# Minibinder substitutions against a universal stress protein

The target is a universal stress protein from Hyphomicrobiales.

Target sequence: MQRTMLATDFSERSDRALRRAVILTRQQGAALEIVHVVDDDRPRRLVDHEVNDARQLLAELGRSLKDLDGIACATGVLLDDPFAGIVKTAAKASPDLLVIGPHRRQILRDDFVGTTAERTI

Starting binder: SIRIRVPYKKNRPYKNYGMRVIIVGDEEDLSEESLRYILRFARLLAEELGVGEIEIEIVNDEEEEEEEQ

Modelled complex:
């Protein structure tokens, strides 16, 4: 049985990765698994909120895919560094296809905060 | 689409690992920053899988999907 894994960051830009993963999953008659990695090198309260939100979003997404697209999917939220977490999860699951959305901006931000760091003379 | 084959190490017997990796969400821009990002990911993945190389396909369908005008 073919297995597709999608790693998403819930951004509007990763919606294209989701569409692509759905199309490929249907073409292969595959099973779909959707994962989200929450960066846990942050204050616990923020991490807990993000985990709860991600679980809710994944549950809604999984239900929508089943009801509208006829795709049964498994979902998971992981705590790790986002890059390492995606890599470790893919290696452990060994999917036939790994689809990744645009994650480059989350790690390499060239703009920190535009309001507090702006000094005035 | 663009296919990138990223060598890592071939010192040990290489097991055939039939995982395809697709990165979606670019406009066919192979900037040095994007390439560095992809190569770092590929290297980490090859390390974790214990394989000698990884193939990555970059799907850039933003313009091709709407290229009627």
């Amino acid at each position: 049985m073919q297995r597709t894994m999608l790693a998403t960051d819930f951004s509007e830009r990763s919606d294209r990765a989701l569409r692509r993963a759905v199309i490929l999953t249907r073409q292969q008659g595959a099973a779909l698994e959707i994962v989200h990695v929450v960066d846990d090198d942050r204050p616990r309260r923020l991490v807990d909120h993000e985990v709860n939100d991600a679980r809710q979003l994944l549950a809604e997404l999984g239900r929508s895919l089943k009801d509208l697209d006829g795709i049964a999917c498994a979902t998971g939220v992981l705590l790790d560094d986002p890059f390492a977490g995606i890599v470790k999860t893919a290696a452990k699951a060994s999917p036939d296809l790994l689809v990744i959305g645009p994650h480059r901006r989350q790690i390499l931000r060239d703009d920190f905060v535009g309001t507090t760091a702006e000094r005035t003379i | 689409s663009i296919r990138i084959r990223v060598p890592y190490k071939k010192n040990r017997p290489y097991k055939n690992y039939g995982m395809r990796v697709i990165i979606v969400g670019d406009e066919e821009d192979l900037s040095e920053e994007s390439l560095r990002y992809i190569l770092r990911f590929a290297r980490l993945l090859a390390e974790e899988l214990g394989v000698g190389e990884i193939e990555i396909e970059i799907v850039n369908d933003e313009e091709e999907e709407e290229e009627e005008q």

All structures and binding outcomes here are computational predictions, and none has been measured.

## Design 1: E62L

The predicted effect of E62L is neutral, so the starting binder remains the best design so far. Position 62 lies in the binder's second helix, where neither glutamate nor leucine holds a steady contact with the target. The added hydrophobic surface apparently finds nothing to pack against.

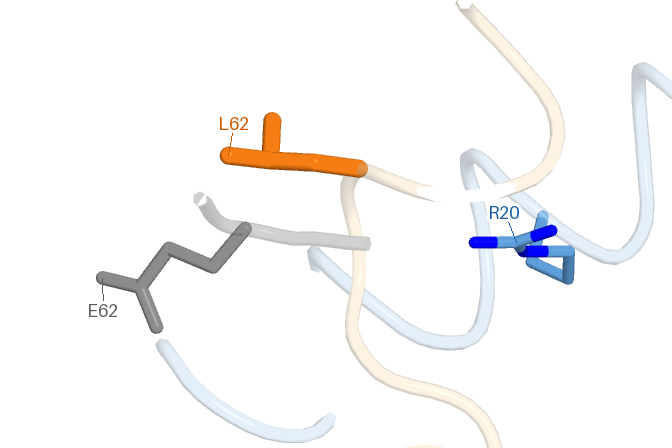
E62L near target R20, with the old binder laid onto the new pose, the old side chain in gray, the new one in orange and the target in blue. Here and below, any dashes link polar atoms that lie close in one sampled model; some don't hold up in repeat predictions, and the text doesn't count them.

## Design 2: M19E

M19E has a strongly negative predicted effect and is dropped. In the loop before the binder's second strand, M19 packs against target S94, P95 and L98, whereas glutamate only grazes S94, P95 and D96. The pose shifts, and binder D26 loses its salt bridge to target R104. Trading a nonpolar side chain for a carboxylate near the acidic D96 probably costs packing and adds repulsion.

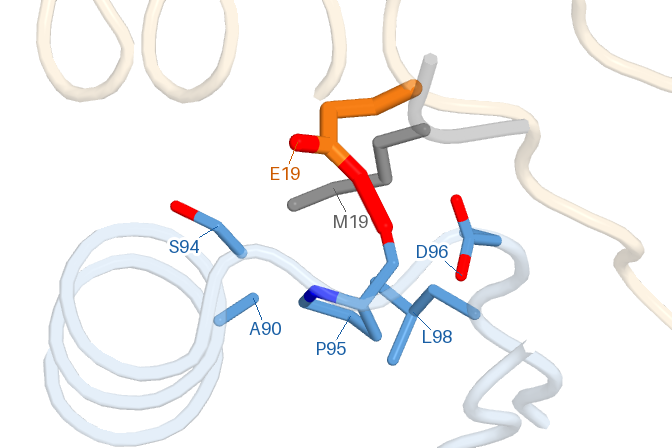
M19E with target A90, S94, P95, D96 and L98.

## Design 3: I22G

For I22G, the predicted effect is strongly negative. I22 belongs to the binder's second strand, which pairs with a target strand. Glycine keeps the backbone hydrogen bonds to target L98 and I100 but gives up the packing on L97, and the salt bridge from binder D26 to target R104 disappears. Backbone pairing alone seems insufficient, perhaps because glycine leaves a gap and makes the strand more flexible.

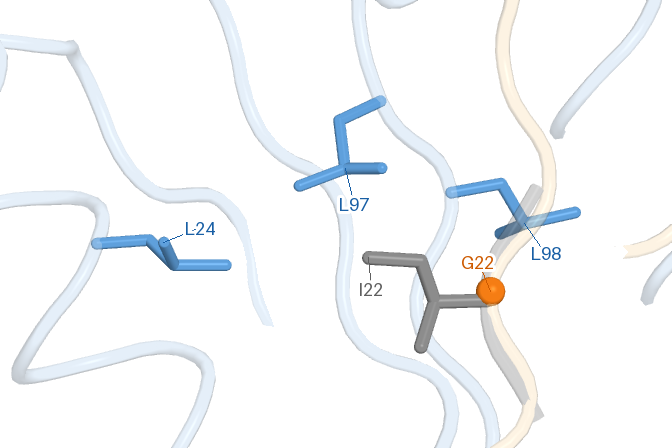
I22G with target L24, L97 and L98.

## Design 4: I22M

I22M is neutral in its predicted effect and is not adopted. Methionine preserves the backbone hydrogen bonds and packs on target L24 instead of L97, while binder I23 and D29 gain contacts with target I100 and P102. The new packing may offset what is lost. The bridge from binder D26 to target R104 breaks here too, so its loss alone is unlikely to explain the glycine result.

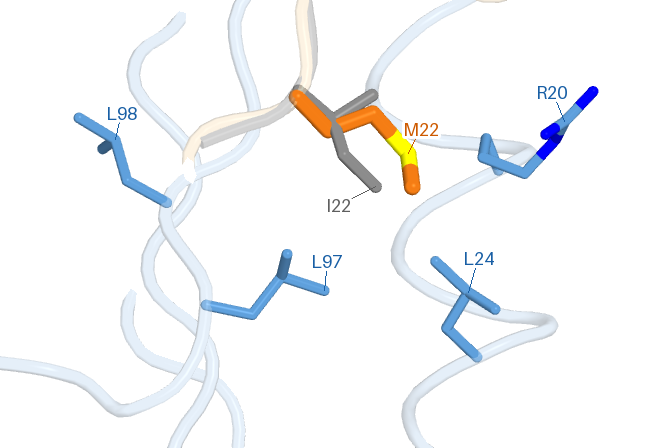
I22M with target R20, L24, L97 and L98.

## Design 5: V21R

The predicted effect of V21R is strongly negative. V21, in the same binder strand, makes only faint contact with target L98, yet with arginine the complex cannot be modelled with confidence. A long, charged side chain may disturb the binder's fold or the strand pairing, but there are no reliable new contacts to tell these apart.

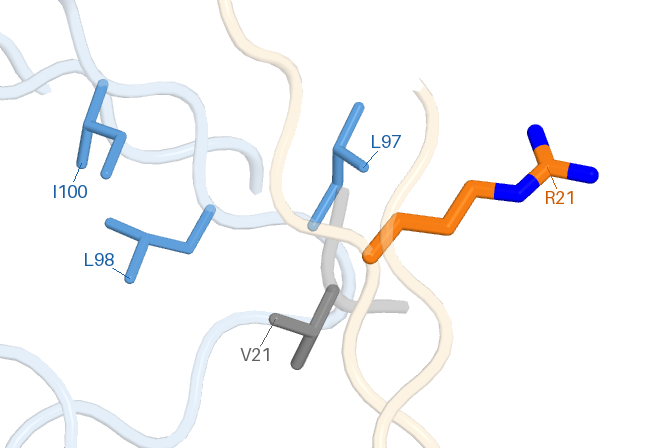
V21R with target L97, L98 and I100.

## Design 6: E62W

E62W leaves the prediction essentially unchanged. Despite its large ring, tryptophan forms no lasting target contact, just like the glutamate it replaces. Elsewhere, binder I23 picks up target I100, and binder Y37 exchanges target L108 for P102, with no clear net benefit.

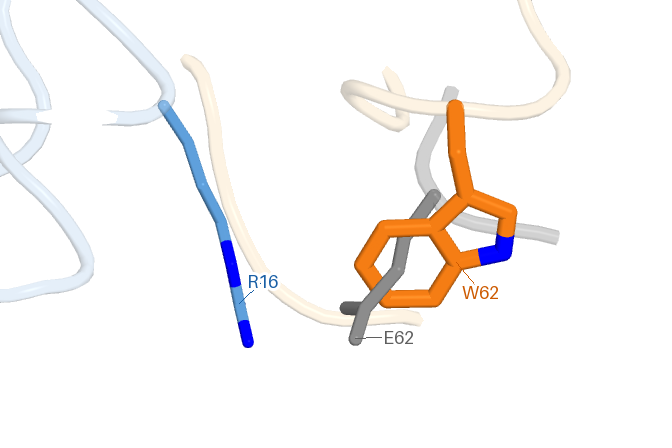
E62W near target R16, with the old binder laid onto the new pose.

## Design 7: E62M

With E62M, the predicted effect is again neutral, and the starting binder is still the best design so far. Flexible methionine engages the target no more steadily than glutamate does. Since acidic, aliphatic and aromatic side chains all fare alike, position 62 appears to contribute little to the interface.

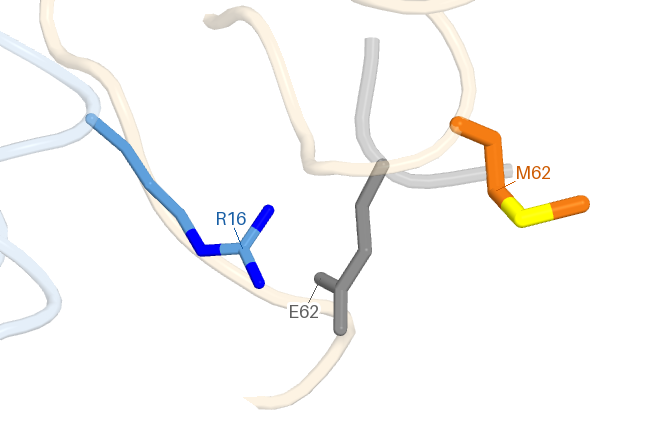
E62M near target R16.

## Design 8: I22L

I22L has a negative predicted effect. Leucine keeps the backbone hydrogen bonds but packs on target V99 in place of L97. As with methionine, binder I23 gains target I100 and binder D26 loses target R104, so those changes do not explain the different outcomes. Shape may matter: leucine lacks both isoleucine's strand-favoring branch near the backbone and methionine's adaptable reach.

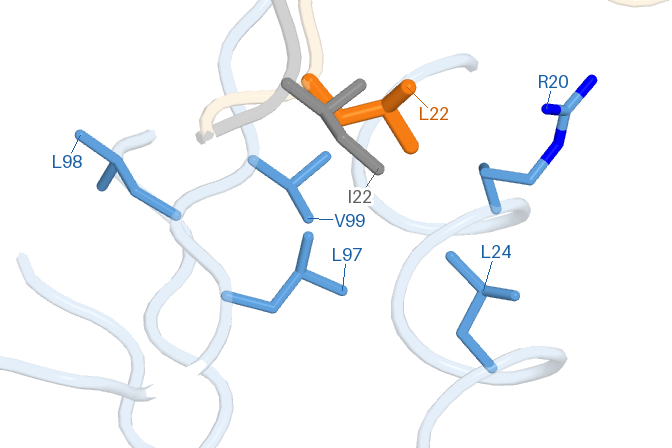
I22L with target R20, L24, L97, L98 and V99.

## Design 9: Y37R

Y37R has a positive predicted effect and becomes the best design so far. In the binder's first helix, tyrosine packs on target F83, H103 and L108, while arginine retains only L108. The pose shifts: binder I23 and F41 gain target P102, F41 leaves I86 and V87, and binder L45 also leaves V87. Binder R3 comes close to the like-charged target R20.

Arginine can pack with its aliphatic stem while leaving its charged tip in water. It forms no salt bridge here, so the benefit may come from how the binder settles into its new pose.

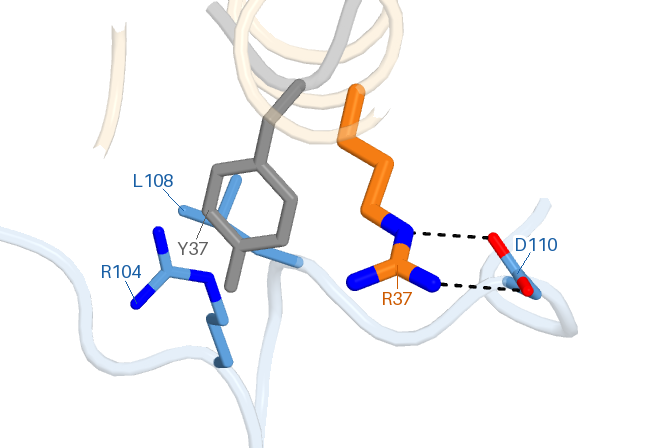
Y37R with target R104, L108 and D110, with the old binder laid onto the new pose.

## Design 10: V24M

Added to the Y37R design, V24M has a strongly negative predicted effect. Both side chains, on the binder's second strand, pack against target R16, A17 and R20, and the backbone hydrogen bond to I100 persists. The losses occur elsewhere: binder I23 and F41 leave target P102, and binder D29 loses a salt bridge to target R13. Although binder L49 regains target A91, the longer methionine probably prevents the close fit that valine allows.

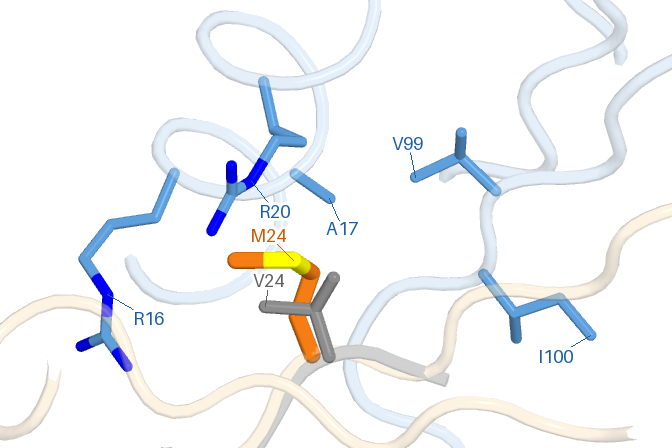
V24M with target R16, A17, R20, V99 and I100.

## Design 11: M19L

The predicted effect of M19L on the Y37R design is strongly negative. Methionine rests on target S94 and P95, whereas leucine contacts P95 and L97. Binder I22, L45 and L49 gain packing, but F41 loses target P102 and D29 loses its bridge to target R13. Hydrophobicity alone is evidently not enough, and the site may need methionine's slender, unbranched shape.

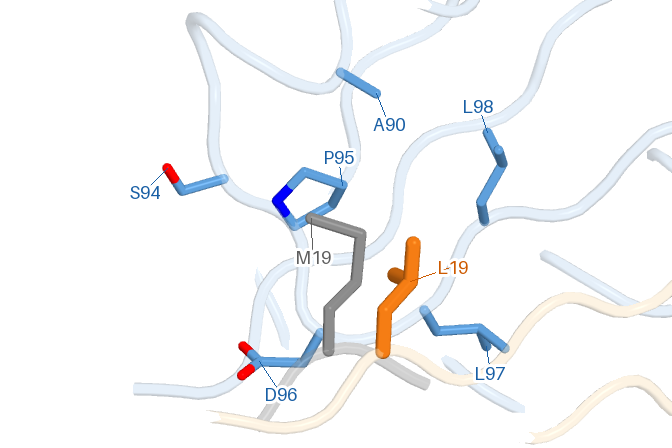
M19L with target A90, S94, P95, D96, L97 and L98.

## Design 12: L49M

For L49M, the predicted effect is negative. In the binder's first helix, leucine packs on target V87, while methionine reaches A91 instead. The pose shifts, returning binder F41 from target P102 to I86 and V87 and taking binder L45 off target F83. Binder D26 gains a salt bridge to target R16, but this apparently does not make up for partly undoing the packing that came with Y37R.

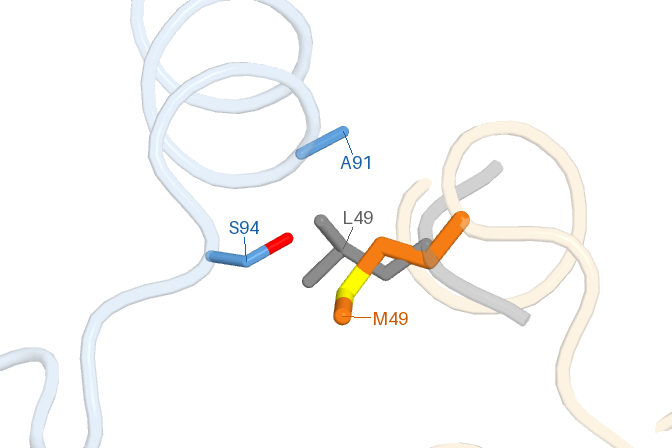
L49M with target A91 and S94, with the old binder laid onto the new pose.

## Design 13: I22R

I22R is also negative in its predicted effect, leaving Y37R as the best design so far. The backbone hydrogen bonds survive, but packing on target L97 gives way to a positive charge beside target R20. Binder R20 also loses target L97, and binder E64 loses its salt bridges to target R16 and R19. Charge repulsion and poorer nonpolar packing are plausible causes.

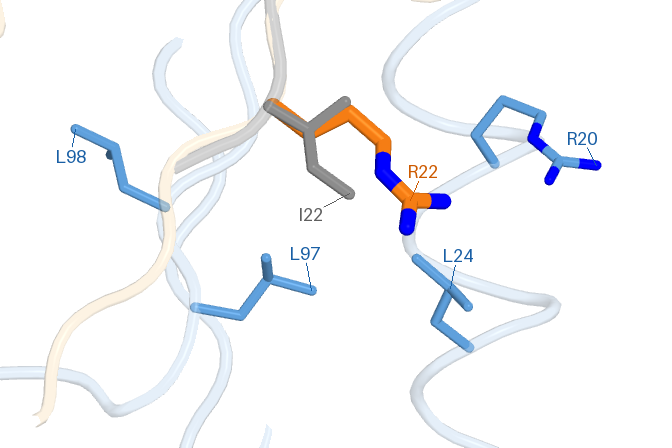
I22R with target R20, L24, L97 and L98.

## Design 14: G52L

The predicted effect of G52L is positive, making Y37R/G52L the best design so far. Position 52 lies in a binder loop, and neither residue has a steady target contact. Binder F41 gains packing on target Q106, while binder E64 loses its bridge to target R16. These contacts do not clearly explain the gain. Leucine might act indirectly, by restricting the loop or packing within the binder.

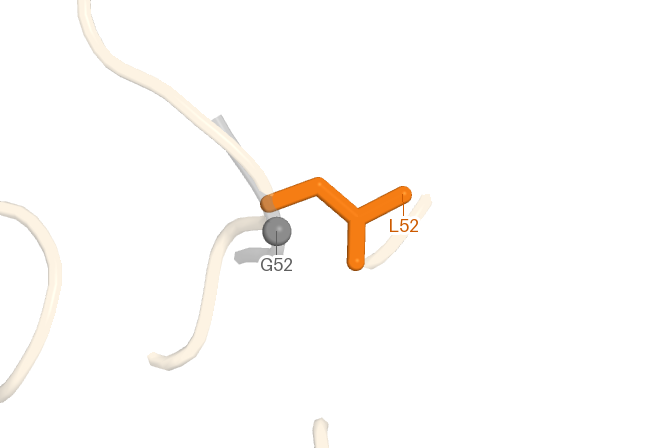
G52L, with no target residue close enough to be drawn.

## Design 15: D29M

On the Y37R/G52L design, D29M has a strongly negative predicted effect. From its binder loop, aspartate forms salt bridges with target R13 and R104, whereas methionine merely packs on R13. Binder R37 gains a hydrogen bond to the backbone of target L108, but binder F41 loses target Q106. The likeliest cause is the removal of a negative charge that suits this arginine-rich patch.

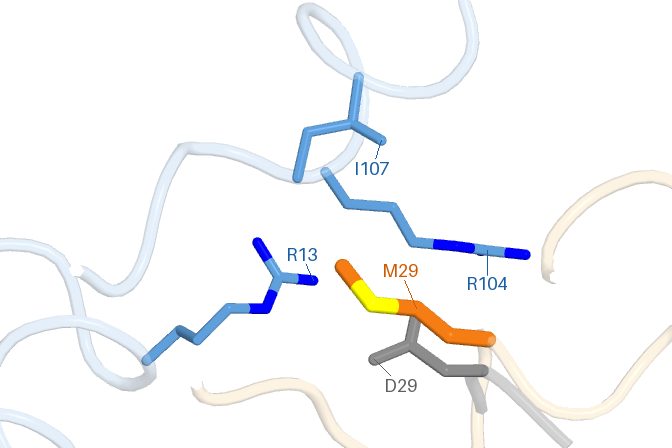
D29M with target R13, R104 and I107.

## Design 16: M19L

M19L, now added to Y37R/G52L, again has a strongly negative predicted effect. Methionine packs on target A90, S94 and P95, while leucine moves to P95, D96 and L97. The pose shifts, binder F41 loses target P102 and Q106, and binder E33 approaches the like-charged target D110. The repeated result suggests that M19 helps set the position of the whole binder.

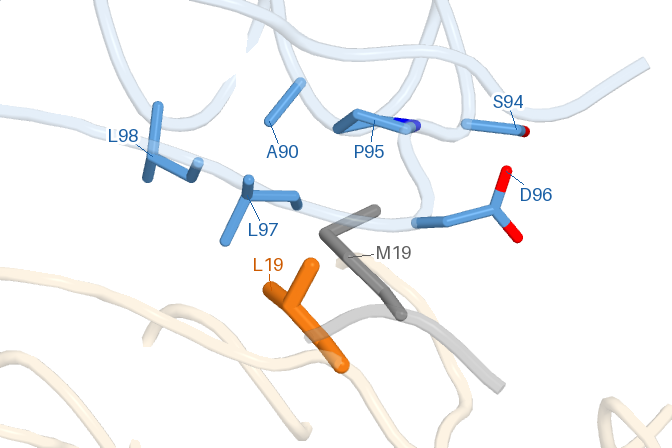
M19L with target A90, S94, P95, D96, L97 and L98.

## The Y37R/G52L design

The best design overall carries Y37R/G52L. Its predicted advantage over the starting binder is large, and its interface is modelled with confidence.

Final binder: SIRIRVPYKKNRPYKNYGMRVIIVGDEEDLSEESLRRILRFARLLAEELGVLEIEIEIVNDEEEEEEEQ

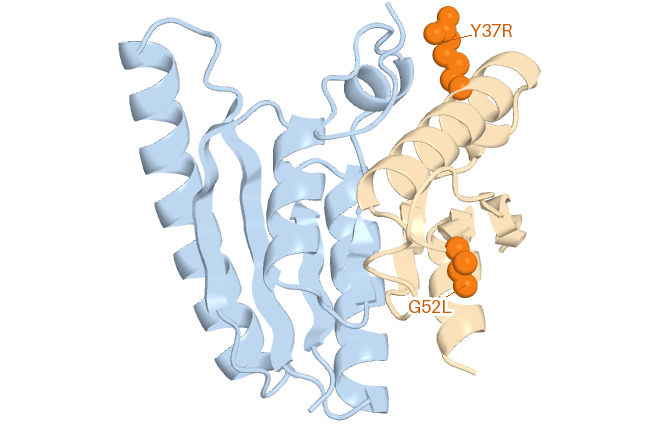
The final complex, with the target in pale blue, the binder in pale orange and the substituted side chains as orange spheres.

## What this target wants from a binder

The predictions favor a strand that pairs with the target, with backbone hydrogen bonds from binder R20, I22 and V24 to target D96, L98 and I100. Its side chains should be nonpolar and closely fitted from position 21 onward: valine at 21 and 24, and isoleucine or methionine at 22. Just before the strand, methionine at 19 is preferred against target A90, S94 and P95.

The binder's first helix supplies further packing. F41 contacts target F83, I100, P102, Q106, I107 and F112, and leucine at 49 rests on V87. Arginine is favored over tyrosine at 37, and leucine over glycine at loop position 52, possibly both for indirect reasons.

Acidic residues suit the target's arginines. Binder D29, paired with target R13 and R104, has the clearest support. Binder D26, E57, D61 and E64 also form modelled salt bridges, though they are not tested individually.

The predictions argue against arginine at 21 or 22, glycine or leucine at 22, glutamate or leucine at 19, and methionine at 24, 29 or 49. Hydrophobic substitutions at 62 bring no predicted benefit.